Target, the ubiquinone/menaquinone biosynthesis C-methyltransferase UbiE from Clostridiaceae: MNNLSNKKIYKKWSKIYDKFFGSSIFNNQRKLEIDLLTLNPEDKVLFIGIGTGEDFKFLPKGVQVTGIDITEEMLEVARKKADTLNLENANILNMDAMNLSFQDKEFDYVILNLILSVVPDGNKCLKEAYRVLKPNGKVAIFDKFAGEEQKKSVVKALLNKLTTSLGTDINRKFSQIAKGINLKVVEERKSIFRGMYKIMILEKAN

Starting binder, a 113-residue nanobody (VHH): EVQLVESGGGVVQPGGSLRLSCVASRITVSRSYMAWYRQTPGNQRDWLATIFRSGSTTYADSVKGRFTVSRDNAKNTVYLQMNSLRPEDTALYYCRDQTYGYWGQGTLVTVSS

Here is the predicted structure of the unmutated complex.
């Protein structure tokens, strides 16, 4: 495909793509993921790559929320959303997902939604999530990974062409991202697009 | 036009102390998350310490017990008190507004005999 044809396709799909990621389909999965964590008041929760803060509305009262992203325009929306939801004590910070400014073992939960497939170095991002996670804490991931081959999915084939042309890597395998990181998957669920997306809950391995 | 200006860097002997200052303009340090970082050549910037809006502080393990972050709201200034300095603390030290992502220009600290 030539560069001009690719640009026209991406402009049309970028609006649909943004609508999908903010849609009720994605939000239902965010809610399911959060519910699986069984959060309690005073739990310290870190969101890596919070975007516009669509996850915030599913949090139970009393959790201590920290959210980071590198894109200030998205953080502005996230801050307004946090205010609307009365999350006034939320720490919403401009920070690089691959170089976190937190102590080791600081958080009860670290949540990575739709970030590991996009960040330049997913292994480095997940190492930072591991580092800041408490020994008995949990990592929650909602994202797309290779290895869930649904050859009959026209939508997956189209998304793969679109994301590859946009420079994102839809073919990232979680095993490659997690290489050398002492995390074990304790819950895994297929999610939207016939399991192209997954929800995973992980713990530090003994 | 947010500006963060670090000062107080210099040459110090091992075991010595330095106090770094970060004067902010166009932001209010008490309403932001202010942090200190350092960088050695060829490496990414390493986080050292954060002072929260509440005044609470957190530290990287590598400097905990030796470095103290504080602020003076009337002067709109954040400080990093560095004690028991070691040669590995030699670096360019940066002040950062963690809320909005602004960086200072840095101040050099050299720990050498």
């Amino acid at each position: 495909m030539n560069n001009l044809s690719n640009k026209k396709i991406y402009k049309k799909w970028s609006k649909i793509y943004d609508k999908f990621f903010g849609s009720s389909i994605f939000n239902n999965q965010r809610k399911l993921e959060i519910d699986l964590l069984t959060l309690n008041p005073e739990d310290k929760v870190l969101f890596i790559g919070i975007g516009t803060g669509e996850d915030f509305k599913f949090l139970p009262k009393g959790v201590q929320v920290t959210g980071i992203d590198i894109t200030e325009e998205m953080l502005e929306v996230a801050r307004k959303k946090a205010d609307t939801l009365n999350l006034e004590n939320a720490n919403i910070l401009n920070m690089d997902a691959m170089n976190l400014s937190f102590q080791d073992k600081e958080f009860d939960y670290v949540i990575l939604n739709l970030i590991l497939s996009v960040v330049p170095d997913g292994n480095k991002c997940l190492k930072e999530a591991y580092r800041v996670l408490k020994p008995n804490g949990k990592v929650a991931i909602f994202d797309k990974f290779a290895g869930e081959e649904q050859k009959k999915s026209v939508v997956k084939a189209l998304l793969n062409k679109l994301t590859t042309s946009l420079g994102t890597d839809i073919n990232r395998k979680f095993s490659q991202i997690a290489k050398g990181i002492n995390l074990k998957v304790v819950e895994e669920r297929k999610s939207i697009f016939r399991g192209m997306y997954k929800i995973m809950i992980l713990e530090k391995a003994n | 036009e947010v500006q963060l200006v670090e000062s107080g860097g210099g040459v110090v002997q091992p075991g010595g102390s330095l106090r770094l200052s970060c004067v902010a303009s166009r932001i209010t340090v008490s309403r932001s998350y202010m942090a200190w970082y350092r960088q050695t050549p060829g490496n990414q910037r390493d986080w050292l310490a954060t002072i929260f809006r509440s005044g609470s502080t957190t530290y990287a393990d590598s400097v905990k017990g030796r470095f103290t972050v504080s602020r003076d709201n009337a002067k709109n200034t954040v400080y990093l008190q560095m004690n028991s300095l070691r040669p590995e603390d030699t670096a360019l030290y940066y002040c950062r507004d963690q809320t909005y992502g602004y960086w200072g220009q840095g101040t050099l600290v050299t720990v050498s005999s």

The site centred on the target strand from N91 to N94 and the following loop, including M95, N99 and S101 to E106, with helical E72 and R79 nearby. In the starting model, binder R96 and Q98 of CDR3 hydrogen-bonded to target N94, binder Y33 of CDR1 lay against target N91 and L93, and framework residues Y37 and W47 met the loop. Residues are numbered sequentially along each chain, without an antibody numbering scheme. All structures and outcomes were computed, each effect reflecting how a predicted interface was rated, and none was measured. Each design was compared with its parent, the best design up to that point.

The first design, R96K in CDR3, ranked worse than the starting nanobody. The arginine had formed hydrogen bonds to both the backbone and the side chain of target N94, whereas the lysine variant could not be placed reliably on the target. Lysine keeps the positive charge, so the loss probably reflected the reach and multiple hydrogen-bond donors of the guanidinium group. R96 was retained.

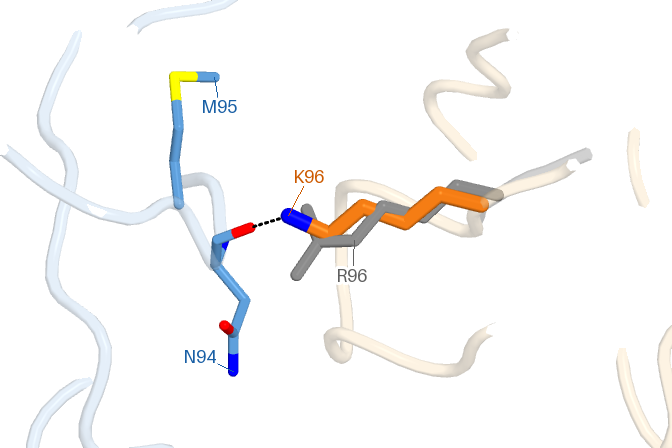
Binder R96K near target N94 and M95, with the old side chain in gray, the new one in orange and target residues in blue. These views use one predicted model apiece and draw its polar contacts as dashes; only those that persist from model to model count as bonds in the text.

F52L, in CDR2, came out ahead in the prediction and became the parent. Neither phenylalanine nor leucine made a consistent contact with the target here, so the contacts did not explain the advantage of the smaller side chain.

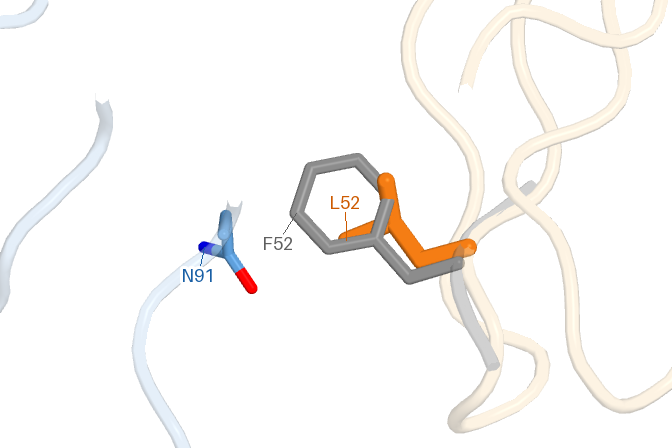
Binder F52L beside target N91.

With L52Y at the same position, the modelled interaction became much weaker. The leucine had no stable target contact to lose, yet the tyrosine variant had no dependable binding geometry. A large, rigid ring may have been hard to accommodate in these surroundings. The parent kept L52.

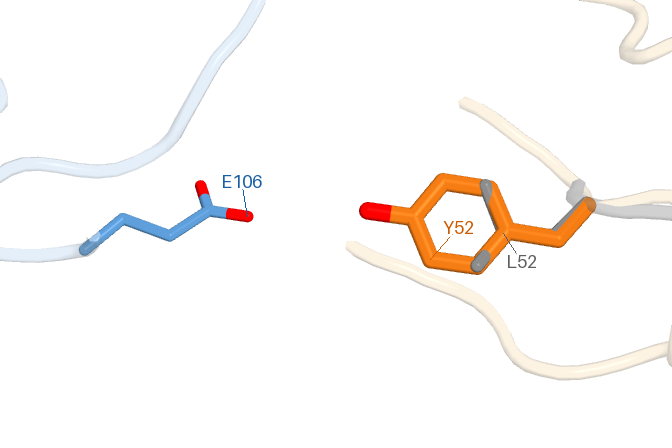
Binder L52Y, superimposed on the parent's pose, with target E106.

Q98L in CDR3 left the ranking essentially unchanged and was not adopted. The main-chain hydrogen bond to target N94 survived, as befits a bond that uses neither side chain. Glutamine's hydrogen bond to target S101 gave way to leucine packing against target M95, apparently an even exchange of a polar contact for a nonpolar one.

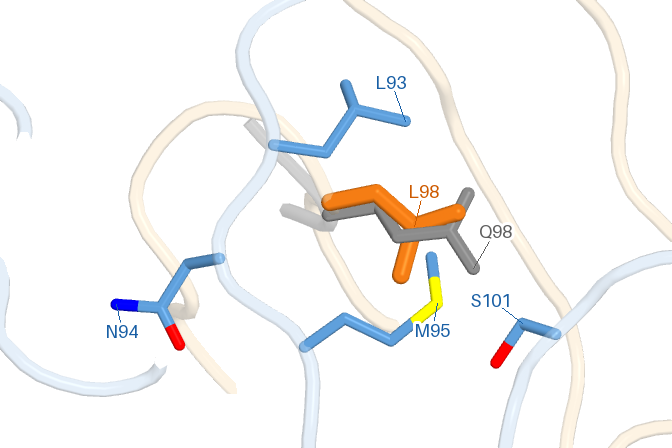
Binder Q98L among target L93, N94, M95 and S101.

The next design combined Y33T in CDR1, R53H in CDR2 and Q98L, and was predicted to bind more tightly. Threonine still touched target L93 but gave up the tyrosine's hydrogen bond and packing with target N91. Binder residue 53 only grazed N91 before and after, and L98 again lay against target M95. Because Q98L alone had been neutral, the gain probably involved the other substitutions, although their shares could not be separated. All three were carried forward.

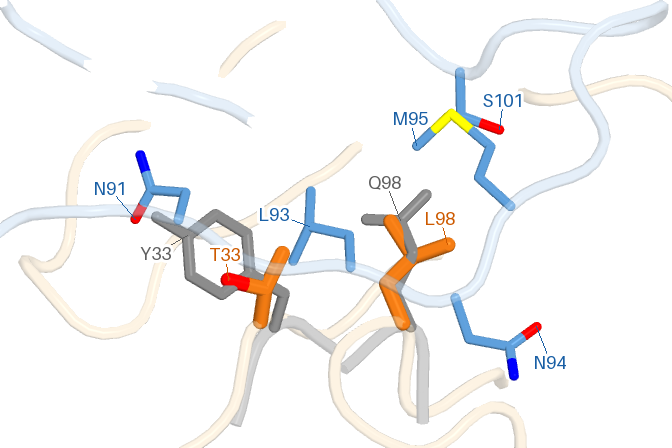
Binder Q98L and Y33T with target N91, L93, N94, M95 and S101.

T57P in CDR2 ranked about level with the new parent and was set aside. Threonine had made only glancing contact with target Q103, and proline made no lasting contact. This peripheral position seemed to tolerate both the loss of a hydroxyl and a more constrained backbone.

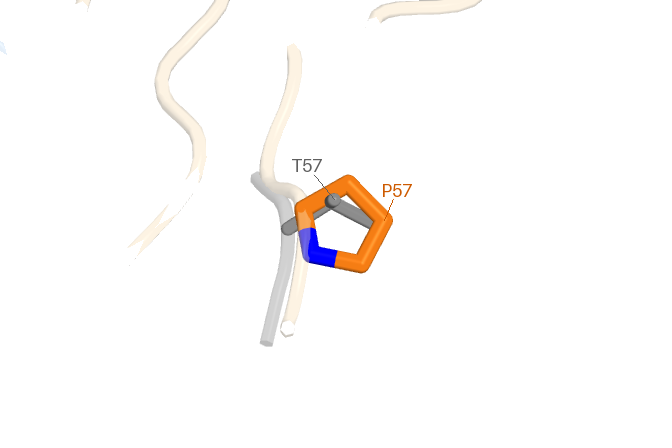
Binder T57P, with no target residue near enough to be shown.

G101H in CDR3 came out behind in the prediction. Where glycine had scarcely reached target N94, histidine packed against it and formed a hydrogen bond. Elsewhere, a backbone hydrogen bond between binder framework residue R45 and target N99 disappeared. Added local contact thus did not improve the interface as a whole, and G101 stayed.

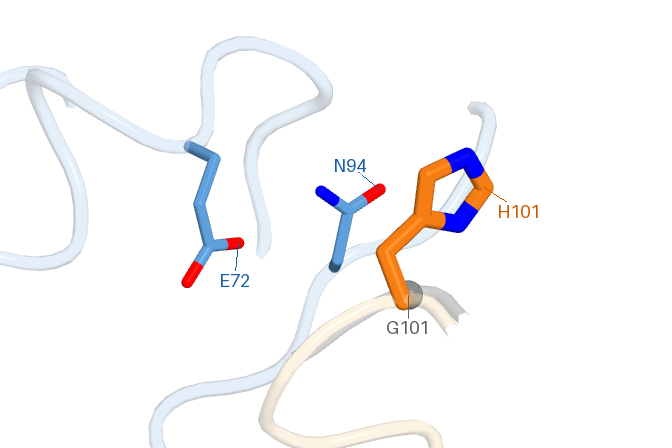
Binder G101H near target E72 and N94.

An acidic residue at that position, G101D, made no appreciable difference to the ranking and was not kept. Aspartate rested against target N94, while binder R96 lost its bond to the N94 side chain and binder R45 again lost its bond to target N99. Since the R45 bond could go without a net penalty, its loss alone was unlikely to explain the histidine result.

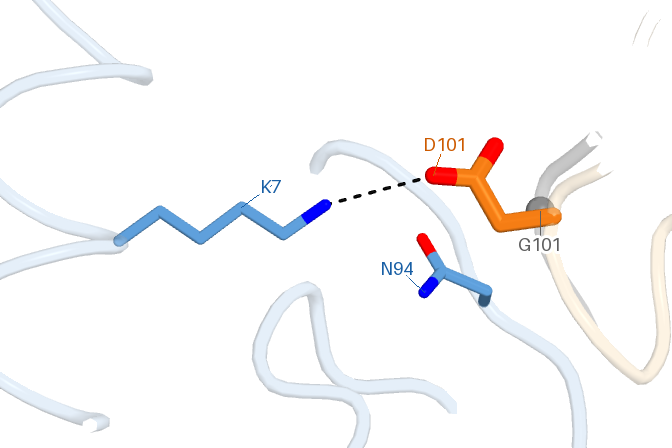
Binder G101D with target K7 and N94.

A design carrying L52F and Y59A in CDR2 together with G101R was predicted to bind more weakly. F52 and R101 turned marginal contacts into packing against target N91 and N94, respectively, and binder residue 59 remained at the fringe of target Q103. Binder H53 also gained contact with target N89, and binder T58 a hydrogen bond to Q103. These additions did not account for the decline, which could not be assigned to any one substitution. The parent was unchanged.

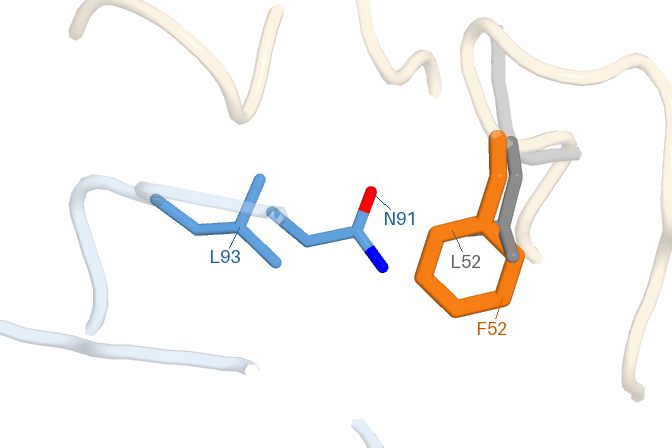
Binder L52F beside target N91 and L93.

Together, H53N, R96S and Y100S ranked far worse, and none was adopted. No reliable complex was obtained. In the parent, R96 had bonded to target N94 and Y100 had lain against target R79, while H53 hardly met target N91. Serine is probably too short to replace either long CDR3 side chain, although this design did not isolate the individual costs.

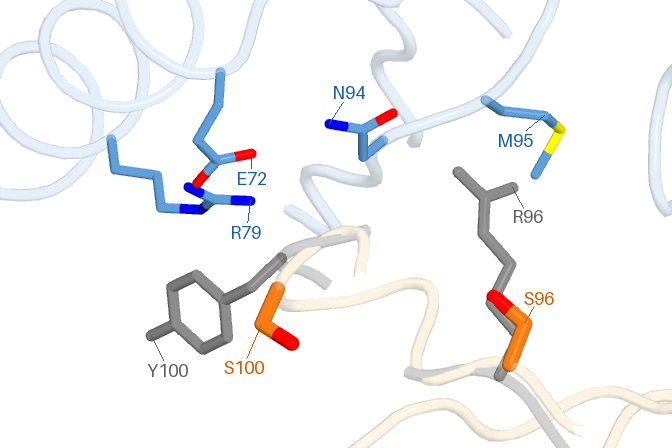
Binder Y100S and R96S with target E72, R79, N94 and M95.

L52Y was then made in the parent containing T33, H53 and L98, and the modelled interaction became much stronger. Tyrosine packed against target N91, which leucine had only brushed, and binder Y59 recovered the backbone hydrogen bond to target Q103 seen in the starting model. The same substitution had been strongly unfavorable alongside Y33, R53 and Q98. One plausible reading was that shortening residue 33 had freed room for a ring beside N91. This design became the parent.

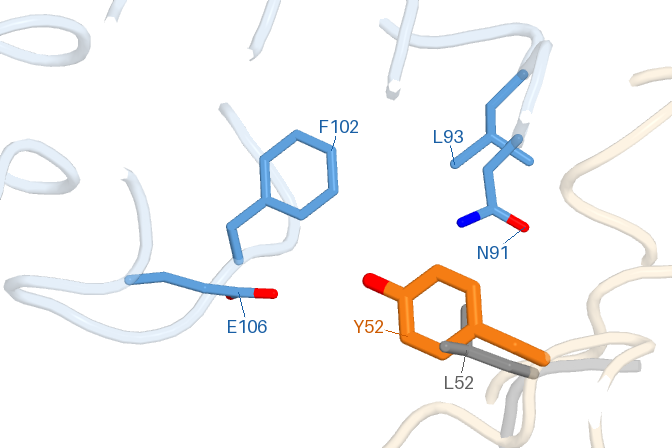
Binder L52Y among target N91, L93, F102 and E106.

The CDR3 substitutions R96F, L98Y and T99S fell far behind in the prediction, leaving the binder's placement uncertain. In the parent, R96 and L98 had hydrogen-bonded to target N94, L98 had touched target M95, and T99 had made a backbone hydrogen bond with target R79. Phenylalanine lacks arginine's donors, and two new rings may have crowded the strand, but the causes were not separable. The design was discarded.

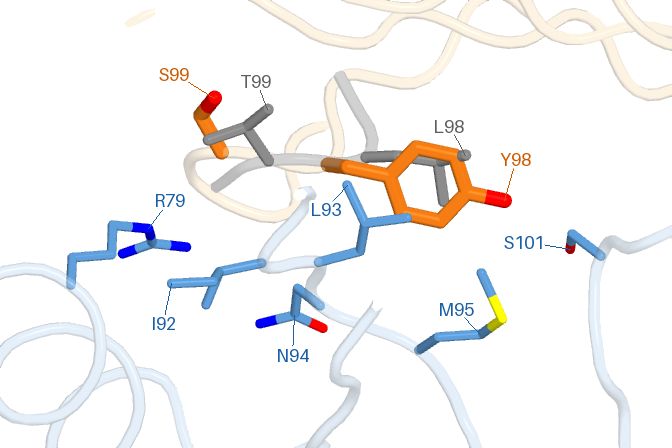
Binder L98Y and T99S, superimposed on the parent's pose, with target R79, I92, L93, N94, M95 and S101.

The reversion T33Y ranked far worse than the parent. Y33 regained its original hydrogen bond and packing with target N91, but binder Y52 lost contact with N91 and bonded to target E106 instead. The hydrogen bonds from binder H53 to N91 and from binder Y59 to target Q103, both present in the parent, were also lost. This supported the inference that tyrosines at 33 and 52 competed for the same patch of the strand. T33 was retained.

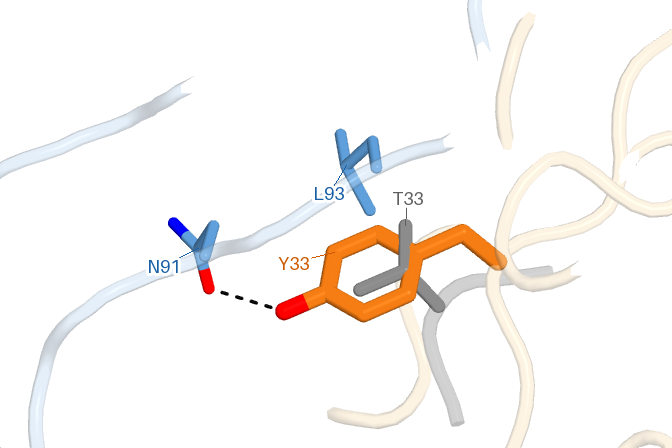
Binder T33Y beside target N91 and L93.

Y100R in CDR3 weakened the modelled interaction and was rejected. Tyrosine had packed against target R79, whereas arginine only skimmed target E72 and N94, and the bond between binder Y59 and target Q103 was lost. An aromatic ring can lie favorably against an arginine, so replacing it with a second positive charge probably suited this surface poorly.

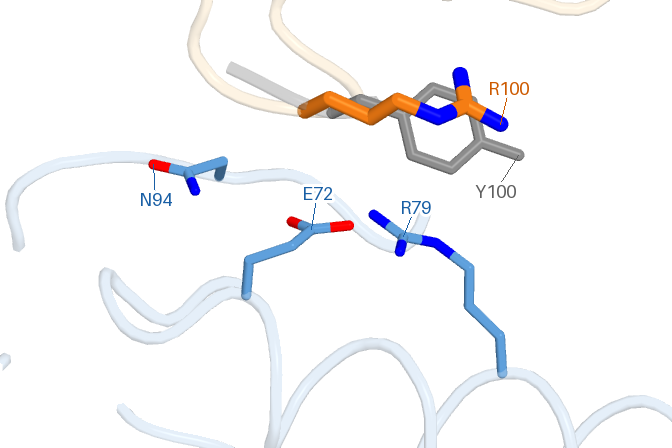
Binder Y100R near target E72, R79 and N94.

The Y52A design was predicted to bind more weakly. Alanine no longer reached target N91, and binder H53 lost its hydrogen bond to that residue. A new bond from binder T33 to N91 apparently did not compensate. The tyrosine side chain therefore seemed to contribute once it had room, and it was kept.

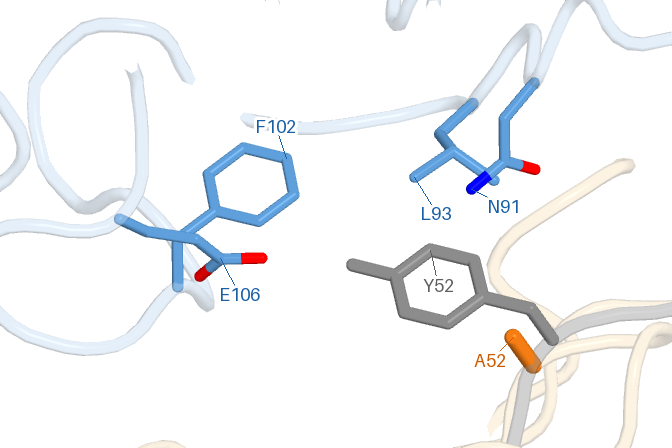
Binder Y52A with target N91, L93, F102 and E106.

Combining T57P, T99N and Y100R gave a design that ranked worse. Residue 57 still had no regular target contact, and N99 of the binder preserved the backbone hydrogen bond with target R79. This time R100 formed salt bridges with target E72 and E76, but it sat close to the like charge of R79. Binder Y52 gained contacts with target F102 and E106, while binder L98 came away from target M95. The new interactions apparently did not offset the costs, consistent with Y100R alone, and the parent stood.

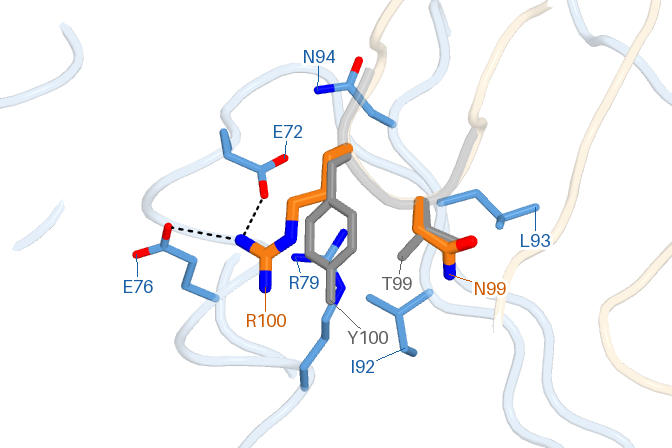
Binder T99N and Y100R with target E72, E76, R79, I92, L93 and N94.

R96N came out behind its parent in the prediction and was not adopted. Both hydrogen bonds to target N94 vanished, and asparagine found no stable partner on the target. Its amide can donate hydrogen bonds, but the side chain was probably too short to span the gap.

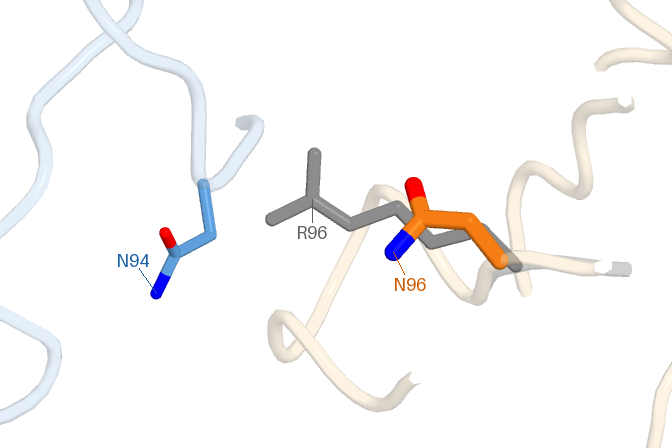
Binder R96N near target N94.

The best design overall was the one produced by the second L52Y substitution. It differed from the start by Y33T, F52Y, R53H and Q98L, ranked far better than the start, and had a confidently predicted interface.

Final binder: EVQLVESGGGVVQPGGSLRLSCVASRITVSRSTMAWYRQTPGNQRDWLATIYHSGSTTYADSVKGRFTVSRDNAKNTVYLQMNSLRPEDTALYYCRDLTYGYWGQGTLVTVSS

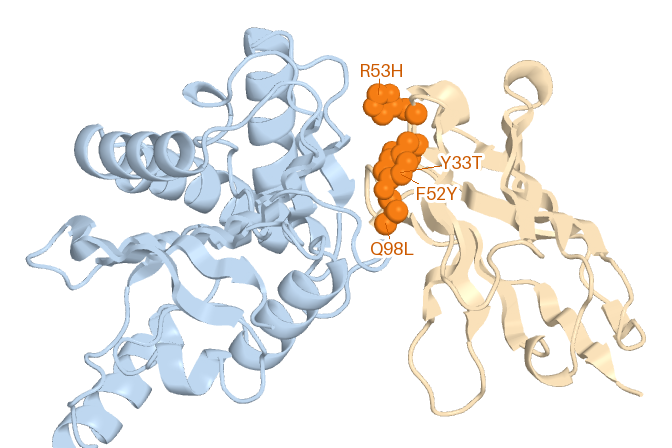
The whole final complex, with the target in pale blue, the binder in pale orange and side chains that differ from the start as orange spheres.

Taken together, the predictions favored a binder that held both ends of the target strand from N91 to N94. At target N94, they favored arginine at binder position 96, whose long side chain bonded to both backbone and side chain, supported by a main-chain hydrogen bond from position 98. Leucine and glutamine served about equally at 98 when compared directly. Target R79 was met by a backbone hydrogen bond with binder T99 and by the aromatic ring of Y100. At target N91 and L93, the preferred arrangement was tyrosine at binder position 52 with a small threonine at 33, accompanied by a hydrogen bond from H53. Binder Y37, W47, T58 and Y59 covered the target loop from S101 to Q103, although none was varied alone.

The predictions disfavored replacing binder R96, even with lysine, placing arginine at 100 beside target R79, trimming Y52 to alanine, and especially pairing tyrosines at 33 and 52. Larger residues at binder position 101 and proline at 57 brought no benefit. Extra hydrogen bonds and salt bridges were poor guides by themselves, and the favored side chains were those that fitted alongside their neighbors while preserving the main contacts along the strand.